Changing a nanobody against a GOLD domain-containing protein

The target is a GOLD domain-containing protein from a Bacteroidales bacterium.

Target sequence: MKKLLFYIGTLILIITLSRCMDGGSYEKYDVVLNLTSWSLPDTAKVSVPFNTSLTSLLDNSCLKNMRFEVDKYDNVTYRVYARAVYENHGEMCYDTQNYKDTTISITIEDPGKYYFYFLREGKFRKDSIVIKP

Starting nanobody, numbered sequentially rather than by an antibody scheme: QVQLVESGGGLVQSGDSLRLSCTASGRTFSILSVGWYRQAPGKRRELVADILNEDYIKYADSVKGRFTISRDNTKDTVYLQMNSLKPEDTAVYYCNALLTRDGKDYWGKGTQVTVSS

This is the structural model for those sequences.
Amino acid sequence: MKKLLFYIGTLILIITLSRCMDGGSYEKYDVVLNLTSWSLPDTAKVSVPFNTSLTSLLDNSCLKNMRFEVDKYDNVTYRVYARAVYENHGEMCYDTQNYKDTTISITIEDPGKYYFYFLREGKFRKDSIVIKP
Amino acid sequence: QVQLVESGGGLVQSGDSLRLSCTASGRTFSILSVGWYRQAPGKRRELVADILNEDYIKYADSVKGRFTISRDNTKDTVYLQMNSLKPEDTAVYYCNALLTRDGKDYWGKGTQVTVSS
């Protein structure tokens, strides 16, 4: 879904094409969210799943649809962050405290040390796990 | 619309230096992580240099010791300093970055670097 600064959103677009909106602005785009907390084991075994628990926050009433991303960045490096949709139909957004969490299962097939970079306060924070045979 | 803008490319001679820069357009977005890639004619795009933070900086073997990636957080700009350029460094250079808006990696349009003998 591309940026929709021309009164274009899937649902809003249909209405706009049919009846022209009242001149209100419409914005919809994805945003990256910081994690508020995470957990990562110190060790795990080759080919045995381990869990990482992740928490992030929707702090704005215009934010919805939080998703967590665990992105294998290179052979031994992962980036971890959250995403949400910002959607505004011309209204004022207000503050919220809507925490979301998840547990993600990860399996690593080769032994060694792996690095997980968790996004917090706009910066990736390094953590690590040792995968044993 | 979010765009990454590369600059600093050009035609230089072997042994010269160039400094490429990458900035997110509009200055309303922060760069969270960034890599420089290059694509020579008829070749696949390859990683040149990559930075997540001070503890993660990687270089392709072919450029190690000659190229330096750096970030200026005060200007939200990432640089690639290219020293001791060789004809085989001739390529279009692209930045690829994760930005605070849209939550996905963006590619710049690229900047041409041509190194003559």
């Amino acid at each position: 879904m591309k940026k929709l600064l021309f009164y274009i959103g899937t649902l809003i677009l249909i209405i706009t094409l049919s009846r022209c909106m009242d001149g209100g602005s419409y914005e919809k785009y994805d945003v990256v969210l910081n994690l508020t907390s995470w957990s990562l084991p110190d060790t795990a075994k080759v080919s045995v799943p381990f869990n990482t628990s992740l928490t992030s926050l929707l702090d704005n009433s215009c934010l919805k649809n939080m998703r967590f991303e665990v992105d294998k960045y290179d052979n031994v490096t992962y980036r971890v962050y959250a995403r949400a949709v910002y959607e505004n139909h011309g209204e004022m957004c207000y503050d919220t405290q809507n925490y979301k969490d998840t547990t993600i299962s990860i399996t690593i097939e080769d032994p060694g040390k792996y690095y997980f970079y968790f996004l917090r306060e706009g910066k990736f924070r390094k953590d690590s796990i040792v995968i044993k045979p | 619309q979010v765009q990454l803008v590369e600059s600093g490319g050009g035609l230089v001679q072997s042994g010269d230096s160039l400094r490429l820069s990458c900035t997110a357009s509009g200055r309303t977005f922060s760069i969270l992580s960034v890599g420089w890639y290059r694509q020579a004619p008829g070749k696949r795009r390859e990683l040149v240099a990559d930075i997540l933070n001070e503890d993660y900086i990687k270089y392709a073997d072919s450029v190690k010791g000659r190229f330096t990636i750096s970030r200026d957080n005060t200007k939200d700009t990432v640089y690639l300093q290219m020293n001791s350029l060789k004809p085989e460094d001739t390529a279009v250079y692209y930045c690829n970055a994760l930005l605070t808006r849209d939550g996905k990696d963006y590619w710049g349009k690229g900047t041409q670097v041509t190194v003559s003998s």

Every structure and effect described here is a computational prediction, and none has been confirmed by experiment.

Round 1 tries L32I+D105N, which is predicted to be harmful. In CDR1, isoleucine keeps Leu32's contacts with target Val32 and Leu119 but trades Gly122 for Phe124. In CDR3, replacing Asp105 removes a negative charge near target Asp71, but also a salt bridge to target Arg79. That bridge may outweigh the repulsion, though either change could be responsible. The starting design remains the incumbent, the best so far.

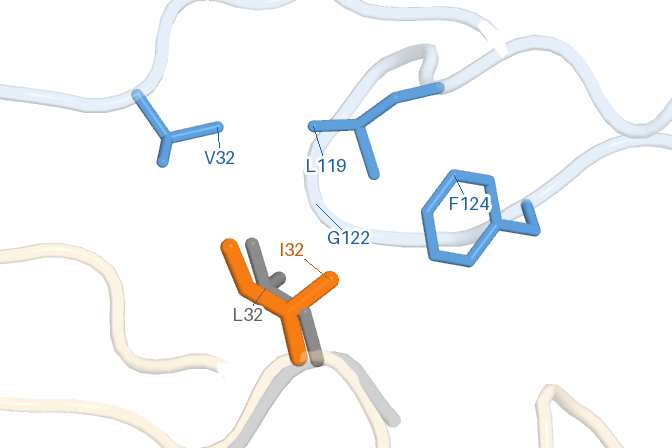
L32I beside target Val32, Leu119, Gly122 and Phe124, with the old side chain gray, the new one orange and target residues blue. These views use one predicted model apiece and draw its polar contacts as dashes; the discussion ignores those that don't recur across predictions.

Round 2 brings N53S+K58R in CDR2, a pair predicted to be helpful. Ser53 rests against target Tyr117 as asparagine did, but gives up a hydrogen bond to the backbone of target Phe124. Arg58 preserves lysine's salt bridge to target Asp74. Nearby, binder Leu52 gains contact with Phe124, and binder Asp55 forms a hydrogen bond to Tyr117, so the loop may settle more snugly. Both changes enter the incumbent.

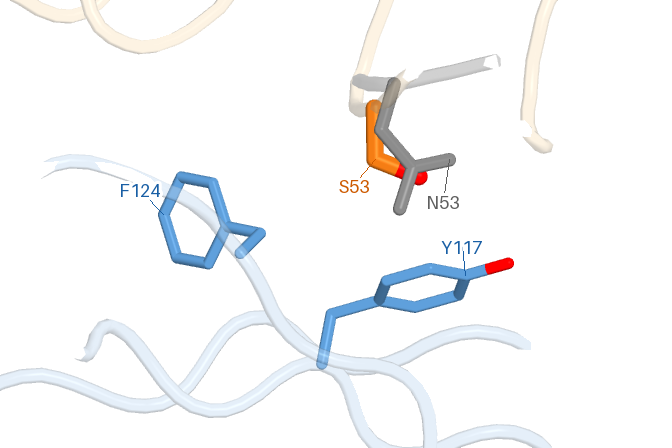
N53S with target Tyr117 and Phe124.

In round 3, the CDR3 change D102G is predicted to be helpful. Glycine retains the backbone hydrogen bond with target Asp30, while the bond to target Arg83 passes to the backbone of binder Gly103, which lets go of target Tyr81. Binder Leu98 also reaches target Val32. Glycine's flexibility, or the removal of an acid near Asp30, could explain the gain. D102G is carried forward.

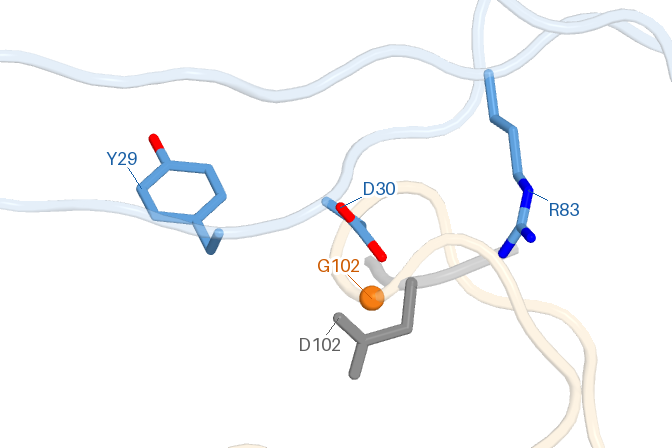
D102G with target Tyr29, Asp30 and Arg83.

The prediction for round 4, S33E+T100N, is harmful. In CDR1, Ser33's hydrogen bond to target Arg79 becomes a glutamate salt bridge, with added packing against target Tyr73. In CDR3, Asn100 keeps threonine's backbone bond to target Val32. However, binder Leu98 loses contact with Arg79, suggesting that an attractive new charge pair can disturb the packing around it.

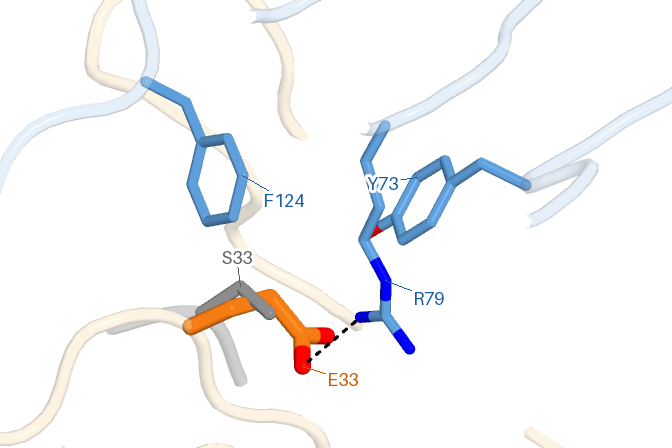
S33E with target Tyr73, Arg79 and Phe124.

Round 5 combines D50E+G103L and is predicted to be harmless, with no clear gain. In CDR2, Glu50 keeps aspartate's hydrogen bond and packing with target Tyr73 but brings its charge near target Asp74. In CDR3, Leu103 lies against target Asp30, the backbone bond to target Arg83 shifts to binder Gly102, and binder Arg101 gains a hydrogen bond to target Tyr29. Gains and costs may cancel, and the incumbent stays.

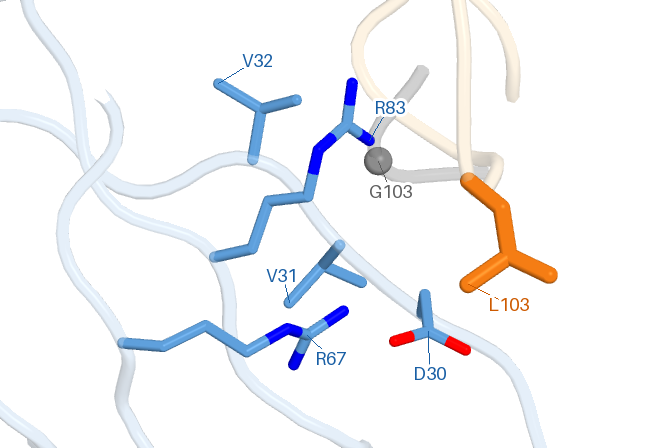
G103L with target Asp30, Val31, Val32, Arg67 and Arg83.

L32F+L52Y, in round 6, is predicted to be severely harmful. In the incumbent, Leu32 meets target Val32, Leu119 and Gly122, while Leu52 sits among target Tyr73, Arg79, Tyr117 and Phe124. The variant cannot be placed reliably on the target, so its contacts are unknown. An aromatic ring may be too bulky at one or both sites.

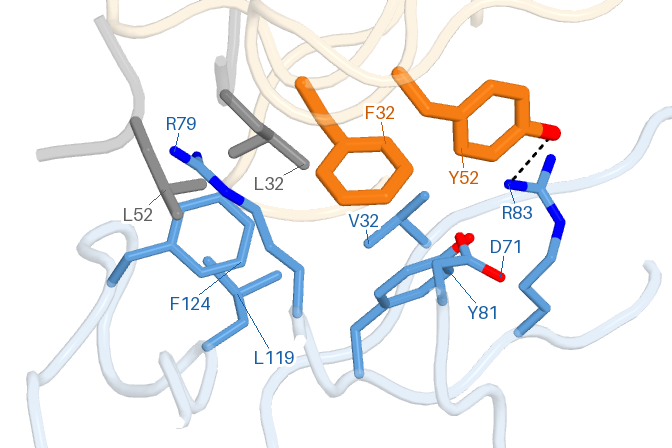
L32F+L52Y with target residues including Val32, Arg79, Leu119 and Phe124.

Round 7 tests T100N alone, and it is predicted to be harmless, though not an improvement to keep. The bond to target Val32 survives, as expected of a bond between backbones, while binder Leu98 slips away from that residue. This points to S33E as the likely source of harm in round 4.

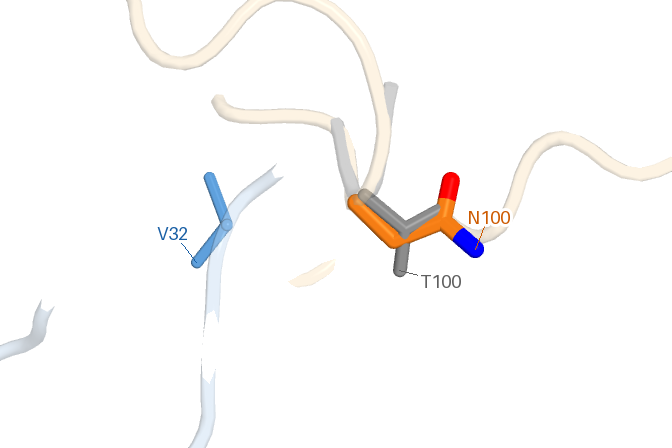
T100N with target Val32.

Round 8 makes S33G+D50N, with a harmful predicted effect. Asn50 preserves both the hydrogen bond and the packing with target Tyr73. Gly33 has no hydroxyl to offer target Arg79 and only grazes target Phe124, and binder Ser53 leaves target Tyr117. The missing hydroxyl is a plausible cause, but the lost charge at binder position 50 could also matter.

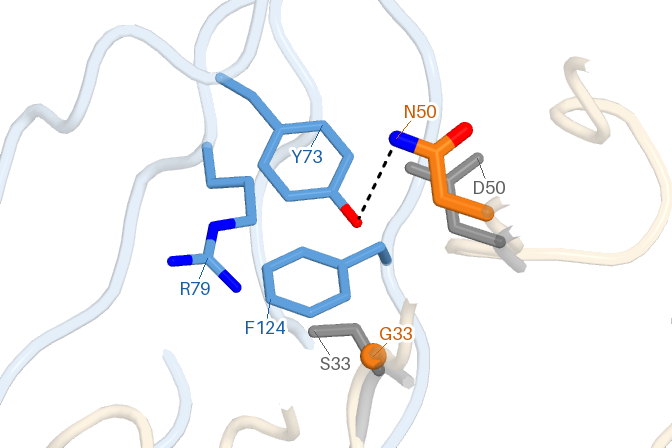
S33G+D50N with target Tyr73, Arg79 and Phe124.

For round 9, L98D+T100V is predicted to be very harmful. Leu98 in CDR3 lies against target Val32, Arg79, Tyr81 and Phe124, and aspartate exchanges all that packing for a salt bridge to Arg79. Val100 keeps the backbone bond to Val32, while binder Ser53 and Asp55 lose target Tyr117. A charge is costly to strip of water and probably suits this largely hydrophobic patch poorly.

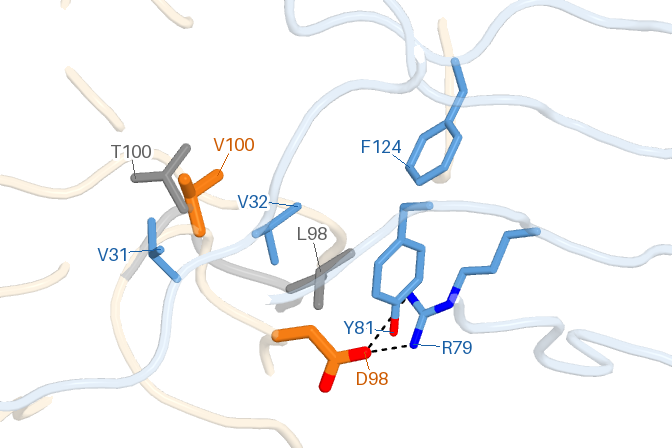
L98D+T100V with target Val31, Val32, Arg79, Tyr81 and Phe124.

Round 10's change, L52I, is predicted to be harmless. Isoleucine touches the same target residues as leucine, namely Tyr73, Arg79, Tyr117 and Phe124, so the site seems to accept different branching at the same size. Binder Asp55 loses its hydrogen bond to Tyr117 at no evident cost. With nothing gained, the incumbent keeps leucine.

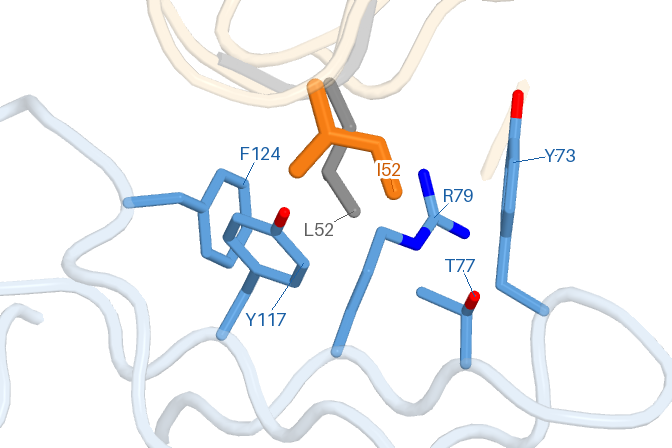
L52I with target Tyr73, Thr77, Arg79, Tyr117 and Phe124.

Round 11 pairs L32I+D50V, and the prediction is strongly harmful. Ile32 again trades target Gly122 for Phe124. Val50 still touches target Tyr73 but cannot hydrogen bond to it. Binder Tyr37 picks up such a bond, yet binder Tyr56 loses Tyr73, and binder Ser53 and Asp55 lose target Tyr117. A polar group at position 50 may help seat CDR2, although L32I has now appeared in two harmful pairs.

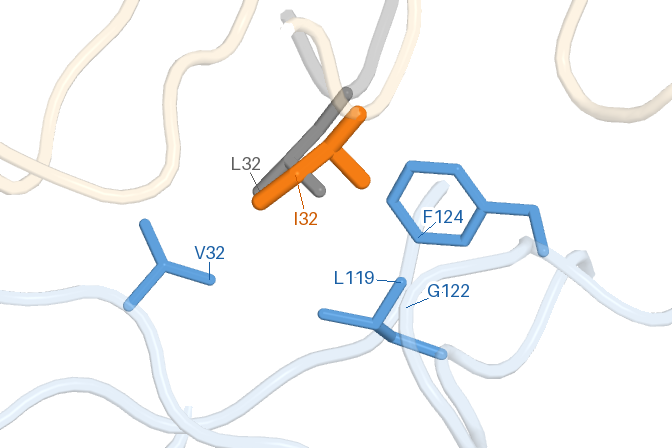
L32I with target Val32, Leu119, Gly122 and Phe124.

In round 12, D55N+L98F is predicted to be very harmful. Phe98 keeps all of leucine's partners. In CDR2, Asn55 loses the hydrogen bond to target Tyr117 and finds no stable replacement, while neighboring Tyr56 loses its packing with target Tyr73 and its bond to target Asp74. A new salt bridge from binder Glu54 to target Lys123 apparently cannot compensate.

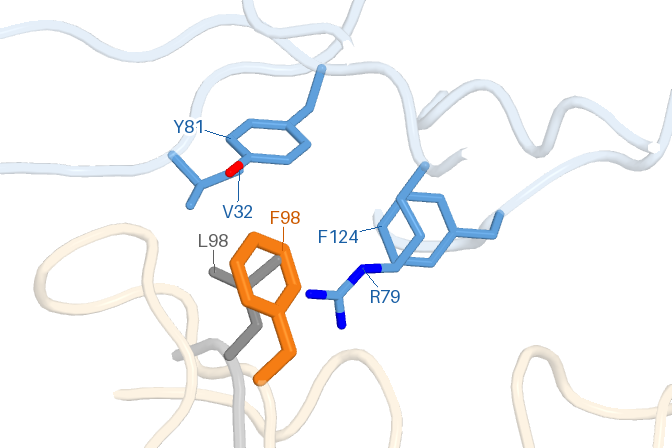
L98F with target Val32, Arg79, Tyr81 and Phe124.

L98F+L99V follows in round 13 and is predicted to be harmless, leaving the incumbent in place. Phe98 covers target Val32, Arg79, Tyr81 and Phe124 as leucine does, and binder residue 99 only brushes Val32 in either form. Since the ring is tolerated here, D55N becomes the likelier cause of round 12's result.

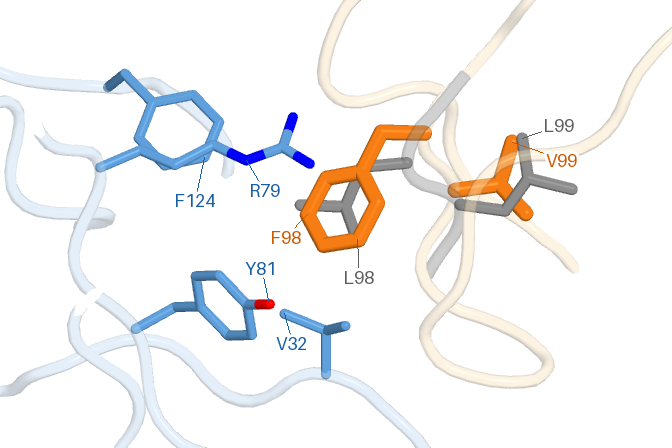
L98F+L99V with target Val32, Arg79, Tyr81 and Phe124.

Round 14 introduces D55S+G102K, predicted to be harmful. Ser55 maintains the hydrogen bond to target Tyr117, whereas Lys102 loses the backbone bond to target Asp30 and scarcely reaches it. Placing a positive residue near an acid thus yields no salt bridge here. The cost could come from an altered CDR3 backbone or from losing binder Asp55's charge.

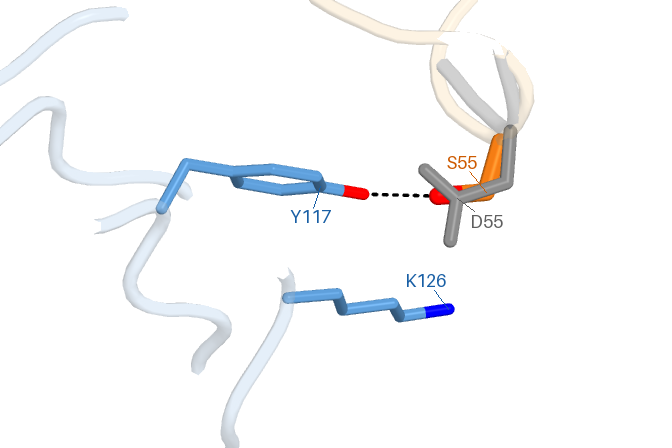
D55S with target Tyr117 and Lys126.

The reversal R58K, in round 15, is predicted to be harmless. Either positive side chain forms the salt bridge with target Asp74, which suggests that N53S supplied most of round 2's benefit. The incumbent retains Arg58.

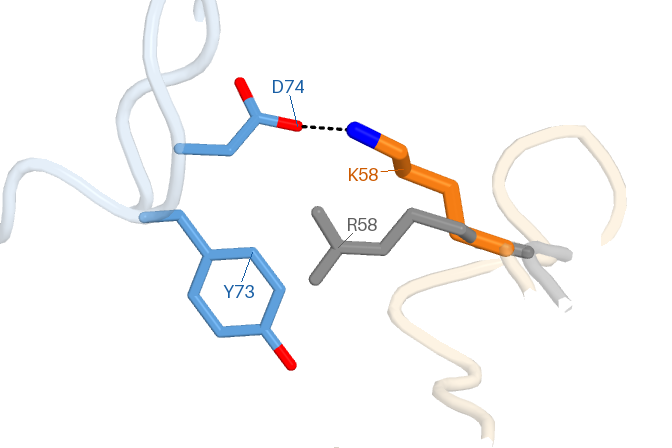
R58K with target Tyr73 and Asp74.

Round 16 tries V34A+G103N, which is predicted to be helpful. In CDR1, residue 34 only skims target Tyr73 before and after. Asn103 adds packing against target Asp30, binder Gly102 takes over the backbone bond to target Arg83, and binder Arg101 gains a hydrogen bond to target Tyr29. Round 5 shows the same rearrangement without a net benefit, so these contacts do not fully explain the gain, and neither change can take sole credit. Both are kept.

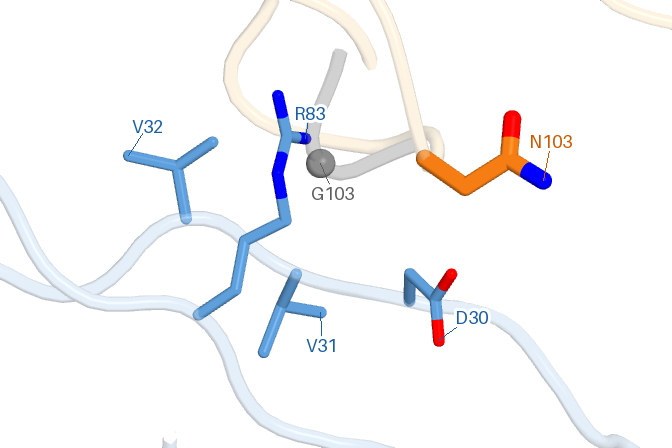
G103N with target Asp30, Val31, Val32 and Arg83.

The best design overall carries V34A+N53S+K58R+D102G+G103N. It is predicted to be far better than the start, and its interface is modelled with confidence.

Final sequence: QVQLVESGGGLVQSGDSLRLSCTASGRTFSILSAGWYRQAPGKRRELVADILSEDYIRYADSVKGRFTISRDNTKDTVYLQMNSLKPEDTAVYYCNALLTRGNKDYWGKGTQVTVSS

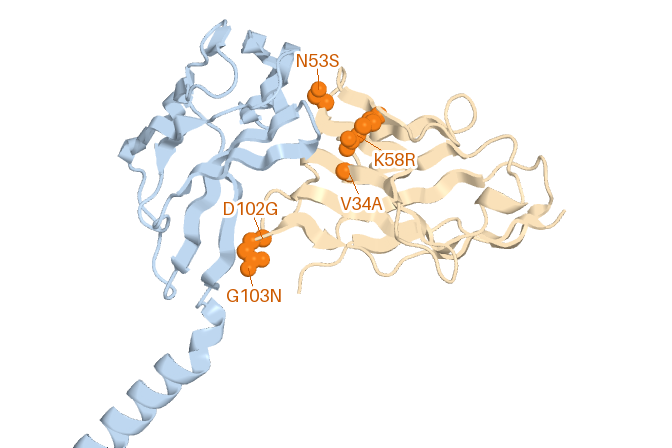
The final complex, with the target pale blue, the binder pale orange and side chains that differ from the start as orange spheres.

Against this target, the predictions favor hydrophobic side chains at binder positions 32, 52 and 98, covering the surface around target Val32, Tyr73, Tyr81, Tyr117, Leu119 and Phe124. Leucine suits all three, with isoleucine tolerated at 52 and phenylalanine at 98. Around them, they favor Ser33 and Asp105 for target Arg79, a hydrogen-bonding acid at 50 for target Tyr73, Ser53 and Asp55 for target Tyr117, and Tyr56 with a positive residue at 58 for target Asp74. CDR3 does best with its backbone bonded to target Asp30, Val32 and Arg83, with glycine at 102, and with Asn103 accompanied by Ala34 in CDR1.

The predictions argue against aromatic rings at 32 and 52 together, isoleucine at 32, glutamate or glycine at 33, valine at 50, aspartate at 98, lysine at 102, and removing the acids at 55 or 105. These warnings come from paired changes, so each is less certain for a single residue.